# Reading a Helical Interface: A Minibinder on a PilZ Domain

The target is a PilZ domain-containing protein from Myxococcia. PilZ domains are best known as bacterial sensors of the messenger cyclic di-GMP.

Target sequence: MPERRKTDPRAIRPEKTDRRCGDRRDSHRLPIEVEVAEGNGPFEKHQGDISIGGMFFEKPLSLPIGASVHLRFTLPGIERTLEVRGEVVEVTNVGGAFTAGTRVRFSDLDVRSELLIARYLDQNRQA

The binder is a minibinder of 65 residues, so any residue numbered above 65 belongs to the target.

Starting design: SLWEEFKEAFREQMDDFYPWAREQIKKGDIEEVKRRFRRFYDAMKKRGFSYEDFERLFREVLEEQ

Predicted starting complex, target first:
Amino acid sequence: MPERRKTDPRAIRPEKTDRRCGDRRDSHRLPIEVEVAEGNGPFEKHQGDISIGGMFFEKPLSLPIGASVHLRFTLPGIERTLEVRGEVVEVTNVGGAFTAGTRVRFSDLDVRSELLIARYLDQNRQA
Amino acid sequence: SLWEEFKEAFREQMDDFYPWAREQIKKGDIEEVKRRFRRFYDAMKKRGFSYEDFERLFREVLEEQ
Repeated sequence: MPERRKTDPRAIRPEKTDRRCGDRRDSHRLPIEVEVAEGNGPFEKHQGDISIGGMFFEKPLSLPIGASVHLRFTLPGIERTLEVRGEVVEVTNVGGAFTAGTRVRFSDLDVRSELLIARYLDQNRQA
Repeated sequence: SLWEEFKEAFREQMDDFYPWAREQIKKGDIEEVKRRFRRFYDAMKKRGFSYEDFERLFREVLEEQ
């Protein structure tokens, strides 16, 4: 039972996670630099974020939904580099209020990588 | 083998926390260590291992030191 701070009046901050629709409760995301490669192409660095289920990076790829990419990144605070596969689930090309980029879900995640990602996100979770 | 993959992953995480985990066990604070590895058990359970398997893996890695 997460009664982390039953009431926390000293730390009252408007933590707004107002989502009108599309519940993303497990959307804890942390900034991360990720190297992305398409097929046999070279890895290129991009800024992005990581969550339990995948990553977003600030490069709108010209790939269809379901396409596979290679992801390589180092979890901050863990001096280990992971290389995993991602499957494209969304590409955003418009600016506006959102950063253009690509969202991928992790696919074929091996045991080691899954556990390191999970640990990293749990260590940095404020819940 | 999948067992060896889990054992190697557990060993890697224990390496990151060896002084911490061993100190907690020596002090009798095993619940904190078990809580920190609860997601580890979840990943094992997802792949067909039991809680008894997790406890055995935990013991085997700790006894290597």

Every structure and every verdict on binding here is computed, not measured.

The starting design lays two of its helices, helix 1 and helix 3, against the target. Target L115 sits at the middle, touched by binder F6, F40 and A43, while Q13 hydrogen-bonds to its backbone. Charged pairs surround this greasy center. Binder E12 bridges target R80 and R112, D16 also bridges R80, K46 and R47 both reach E114, and R39 pairs with D122. Two spots look less comfortable: binder R36 lies near target R119, and R39 near R125, like charge facing like.

Replacements are made on the running best, which changes only when a design is predicted to bind better.

## Around L115, from both helices

F40->L — predicted call: worse. F40 sits on helix 3 with its ring against target L115. L40 is still greasy but smaller and not aromatic, and the model no longer settles on a clear placement for the binder, so no new contacts can be read. The likely loss is the ring's contact area. The starting design remains the running best.

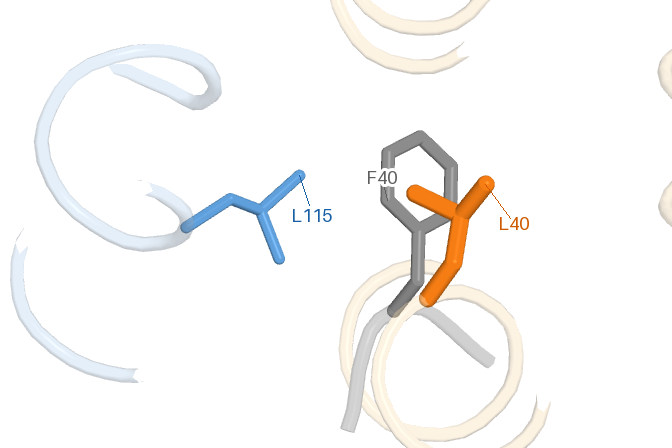
Close-up of F40->L, with the old side chain gray, the new one orange and the target's L115 blue. The close-ups each come from a single predicted structure, whose polar contacts are dashed; the text follows the consensus of the predictions, so the two can differ.

Here A9->P is examined. Predicted binding to the target is diminished by it. A9 lies on helix 1, only brushing target V111, R112 and L115, so little direct contact is at stake. Proline fits poorly inside a helix, and a disturbed helix 1 probably explains the uncertain docking. The running best is unchanged.

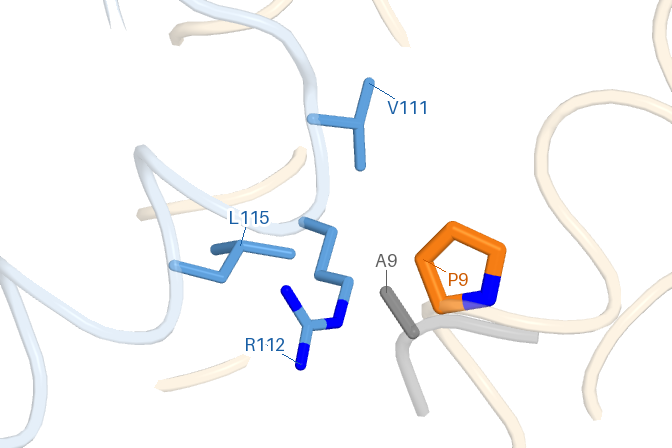
Close-up of A9->P, with the target's V111, R112 and L115 drawn.

Due to E12->Q + A43->E, the predicted interaction is undermined. In the running best, E12 forms salt bridges with target R80 and R112, and A43 rests on L115. Q12 gives up the negative charge, while E43 brings a charge to a greasy contact. Either could hurt, but the two arrive together and their shares cannot be separated. The starting design still leads.

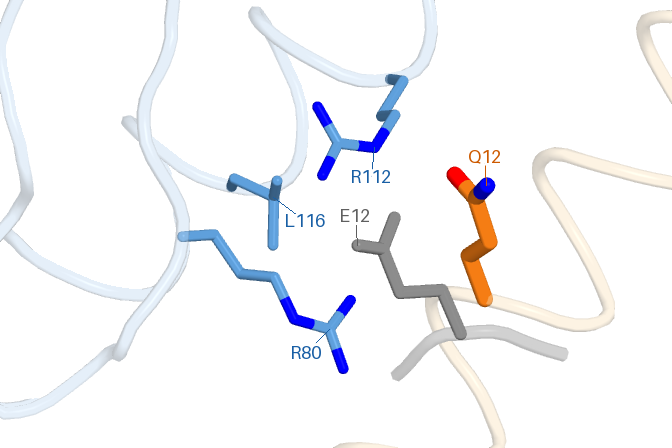
Close-up of E12->Q, with the target's R80, R112 and L116 drawn.

## Helix 3, between V111 and L115

The R47->E variant shows poorer predicted binding. R47 lies along target V111 and forms a salt bridge with E114. E47 reverses the charge, so attraction to E114 would become repulsion, which plausibly explains why the binder loses its defined position. R47 stays in the running best.

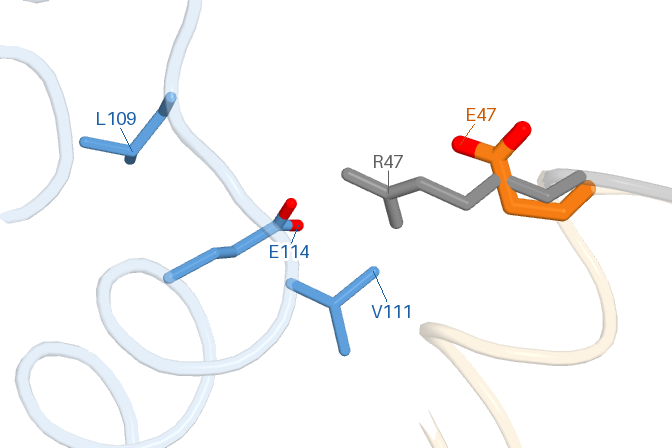
Close-up of R47->E, with the target's L109, V111 and E114 drawn.

F40->W — predicted call: worse. This replacement returns to the residue resting on target L115, now with a larger aromatic side chain. W40 keeps the greasy, aromatic character, yet the placement again becomes unclear. Since the smaller L40 also fares worse, the space here may suit phenylalanine's size in particular. The running best keeps F40.

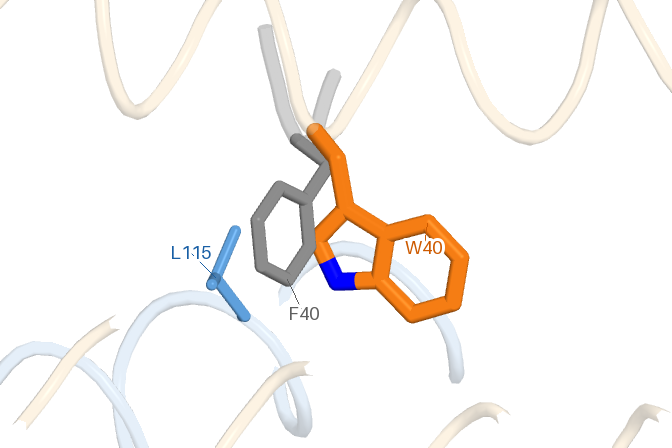
Close-up of F40->W, with the target's L115 drawn.

Here R47->Y is examined. Predicted binding to the target is again diminished. Y47 could in principle still lie against V111, but it has no positive charge to offer E114. That shared lack is the simplest reading of both Y47 and E47. The design is set aside and R47 is kept.

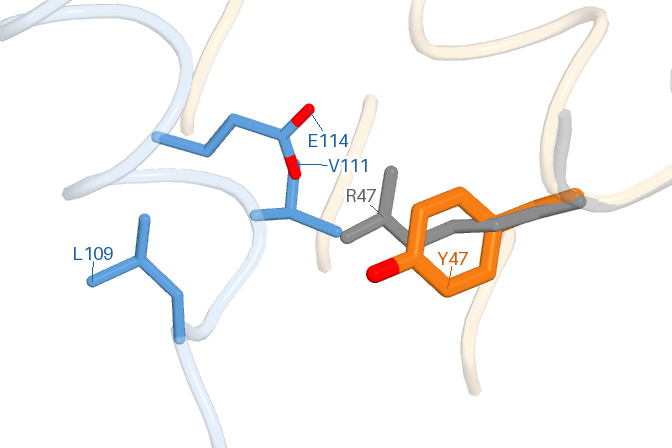
Close-up of R47->Y, with the target's L109, V111 and E114 drawn.

## Helix 1, from R80 to V111

Due to D16->E, the predicted interaction is undermined. D16 forms a salt bridge with target R80, and E16 carries the same charge on a slightly longer side chain. Charge alone therefore cannot account for the result, and the contacts offer no clear explanation. The running best still carries D16.

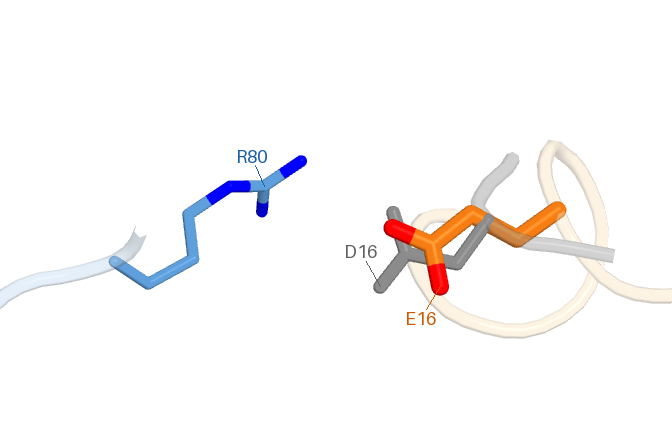
Close-up of D16->E, with the target's R80 drawn.

The L2->F variant shows poorer predicted binding. L2 is near the start of helix 1 and has only a glancing contact with target V111. F2 is larger and aromatic, but the model finds no dependable arrangement that uses it. With so slight a contact to begin with, the cause remains open. L2 stays.

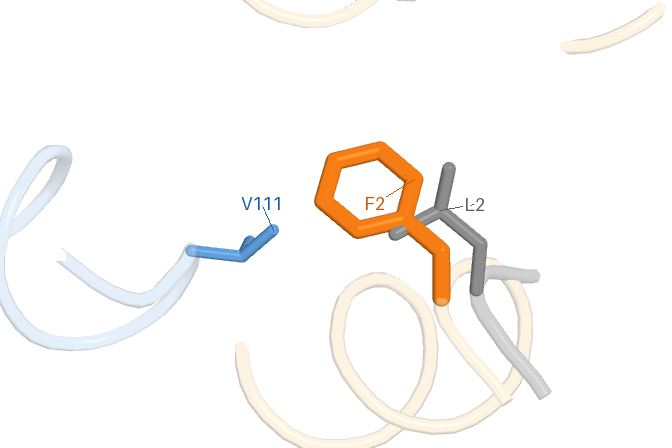
Close-up of L2->F, with the target's V111 drawn.

A9->M + D16->L — predicted call: worse. M9 puts a long, greasy side chain where alanine only grazes V111, R112 and L115. L16 removes the negative charge that pairs with target R80. Losing that pair is a plausible cost, but M9 may contribute too, and this design cannot tell them apart. The starting design is still the one to beat.

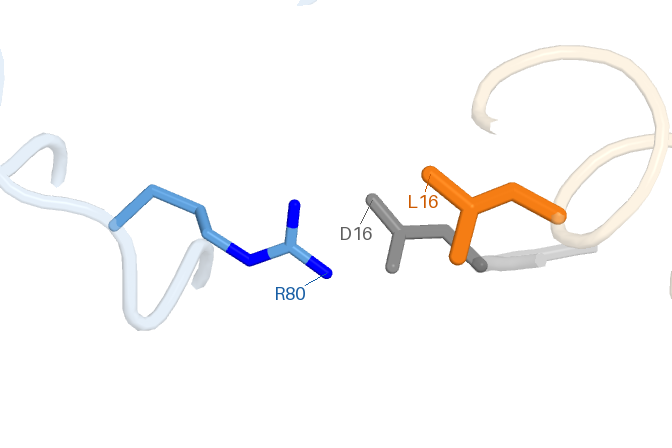
Close-up of D16->L, with the target's R80 drawn.

Here A9->V is examined. Predicted binding to the target is enhanced by it. V9 now makes firm contact with target R112 and L115, where A9 merely grazed them; its modest extra greasy surface probably helps. The binder also shifts: E8 gains a salt bridge with R112 and R39 touches target I52, while E12 and D16 both lose their bridges to R80. This design becomes the running best.

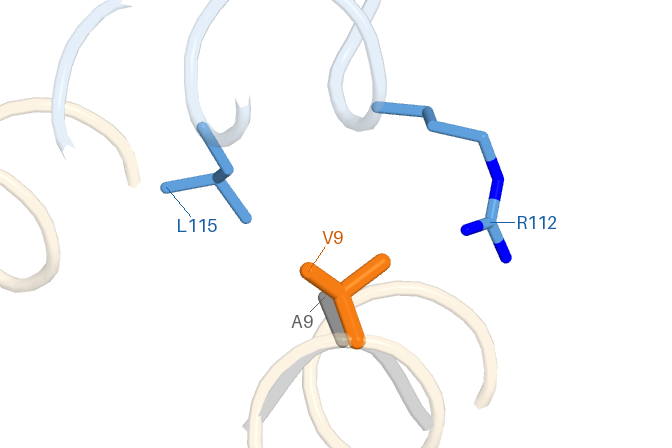
Close-up of A9->V, with the old binder laid onto the new pose and the target's R112 and L115 drawn.

## The stretch from L109 to E114

Due to R47->A, the predicted interaction is severely undermined. In the running best, R47 does three things: its side chain hydrogen-bonds to the backbone of target L109, lies against V111 and bridges E114. A47 is too short and has no charge to replace them. Together with E47 and Y47, it points to a need for positive charge here. The V9 design stays in front.

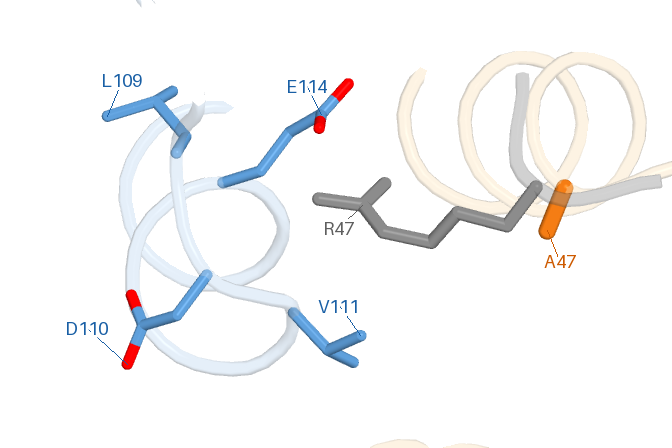
Close-up of R47->A, with the target's L109, D110, V111 and E114 drawn.

The E12->M variant shows far poorer predicted binding. After the shift, E12 no longer reaches R80 but still forms a salt bridge with target R112. M12 is of similar length but uncharged, so R112 loses that partner, and the binder's position is no longer well defined. The loss of negative charge is the likely problem, in keeping with the earlier design containing Q12. E12 is retained.

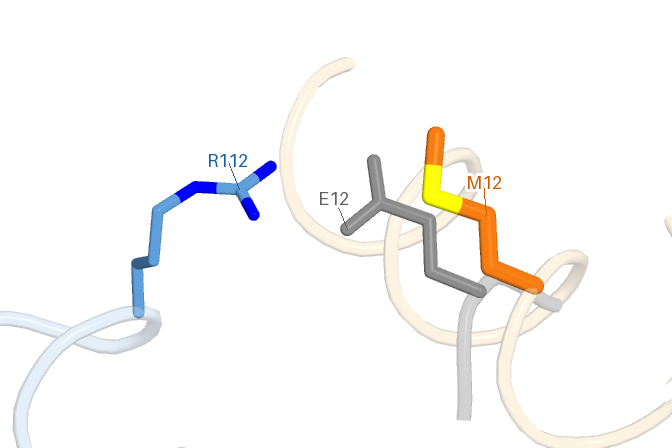
Close-up of E12->M, with the target's R112 drawn.

## The far end, from L115 to Q123

F17->N — predicted call: far worse. F17, further along helix 1, rests on target Q123 in the running best. N17 is smaller, polar and without a ring, so it probably cannot cover the same surface. The size of the drop is more than this single listed contact would suggest. F17 is kept.

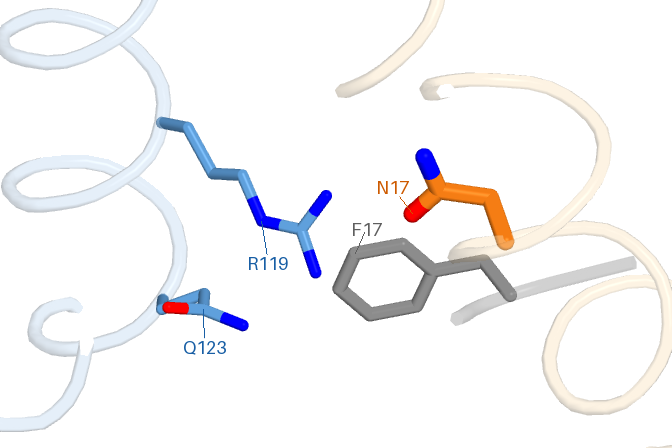
Close-up of F17->N, with the target's R119 and Q123 drawn.

Here Q13->F is examined. Predicted binding to the target is enhanced by it. Q13 hydrogen-bonds to the backbone of target L115 and lies on R119. F13 gives up that hydrogen bond but covers L115, L116 and R119, and a greasy ring plausibly suits the two leucines better. As the pose shifts, F17 reaches L116, and E12 and D16 regain R80; E8 loses R112, and D16 loses R119. This design is the new running best.

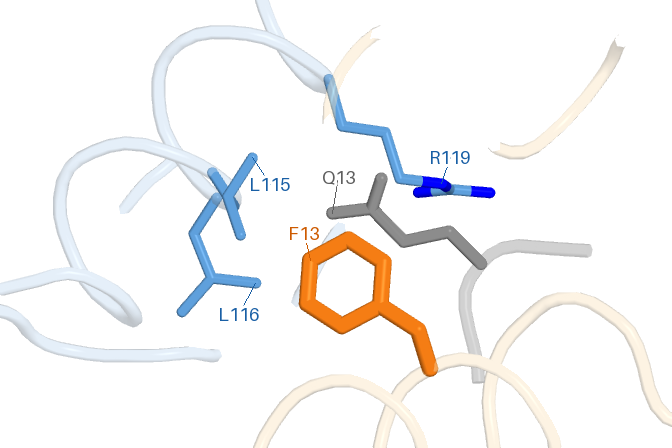
Close-up of Q13->F, with the target's L115, L116 and R119 drawn.

Due to R39->W, the predicted interaction is reinforced. R39 lies over target A118 and D122 and bridges D122, but it also sits near the like-charged R125. W39 trades the salt bridge for a hydrogen bond to D122 and spreads over L115, A118, R119 and D122. That broader contact, without a positive charge near R125, may explain the gain. The pose moves again: Y18 settles on R119 and E5 is no longer close to like-charged D110, though E12 and D16 lose R80 once more. W39 is carried forward.

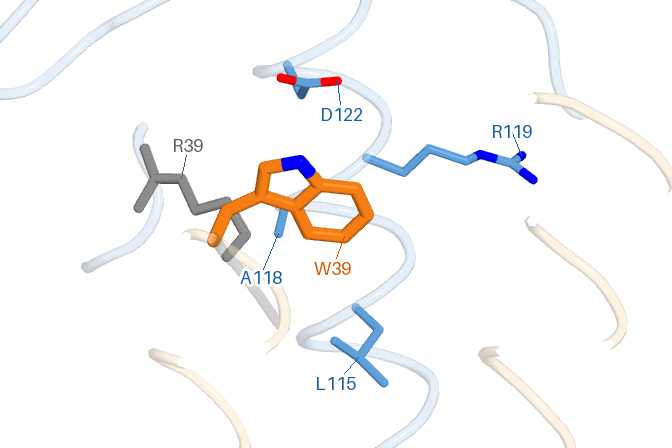
Close-up of R39->W, with the old binder laid onto the new pose and the target's L115, A118, R119 and D122 drawn.

The F17->H + D29->N variant shows better predicted binding. F17 packs against target R119. H17 keeps that contact and adds a hydrogen bond to R119, while its own backbone hydrogen-bonds to Q123. A ring that is also polar seems well matched to this spot. Residue 29 is in a loop with no steady target contact before or after, so the contacts show no role for N29, yet its share was never tested alone. V9 loses its contact with R112. The double replacement becomes the running best.

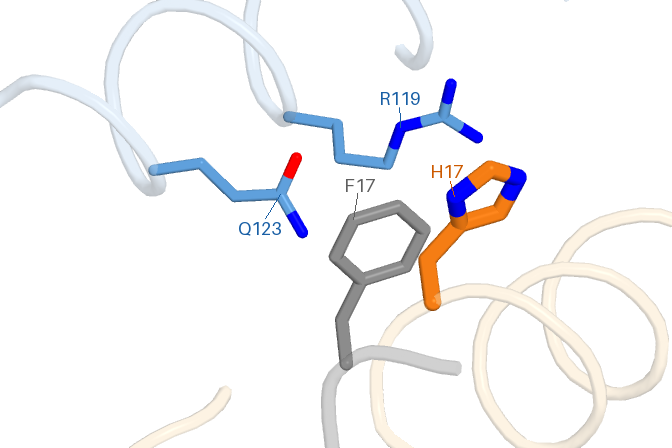
Close-up of F17->H, with the target's R119 and Q123 drawn.

## The finished interface

The overall best is this last design, carrying V9, F13, H17, N29 and W39. It is predicted to bind far better than the starting design, with a confidently modelled interface.

Final design: SLWEEFKEVFREFMDDHYPWAREQIKKGNIEEVKRRFRWFYDAMKKRGFSYEDFERLFREVLEEQ

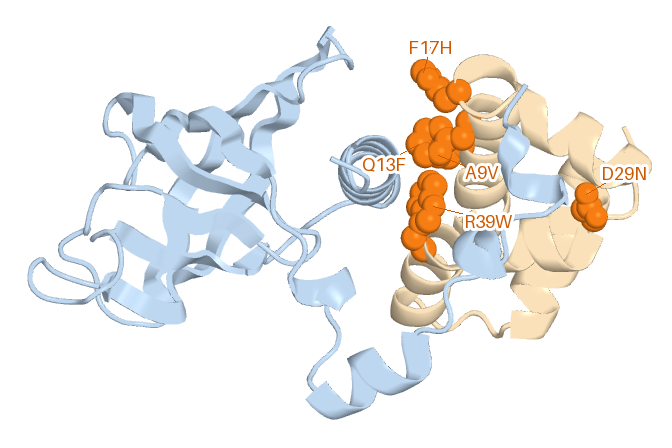
The whole final complex, with the target pale blue, the binder pale orange and the side chains that differ from the start shown as orange spheres.

## What this target wants from a binder

The predictions favor a greasy center over target L115, held in place by charges matched to its neighbors. On helix 3, position 40 favors phenylalanine; both the smaller leucine and the larger tryptophan fare worse. On helix 1, position 13 favors an aromatic ring over L115 and L116, and position 9 a modest greasy side chain. Proline does poorly there, while methionine was tried only alongside another change.

Around that center, position 47 favors a positively charged arginine facing E114, since acidic, aromatic and very small replacements all lose. Position 12 favors a negative charge facing R112. K46, which also bridges E114, fits the same pattern but was never varied.

Toward R119 and D122, the predictions favor broad rings that can also hydrogen-bond: W39, and probably H17, whose gain came together with N29. A small polar residue at 17 does badly, so polarity without a ring appears insufficient.

The bridges to R80 come and go while predicted binding improves, so they look less central, although neither replacement of D16 helped. What to avoid, then, is losing the charges that face E114 and R112, breaking helix 1, or changing the size of the side chain at position 40. A charge at position 43, against L115, is also suspect, though it was never tested alone.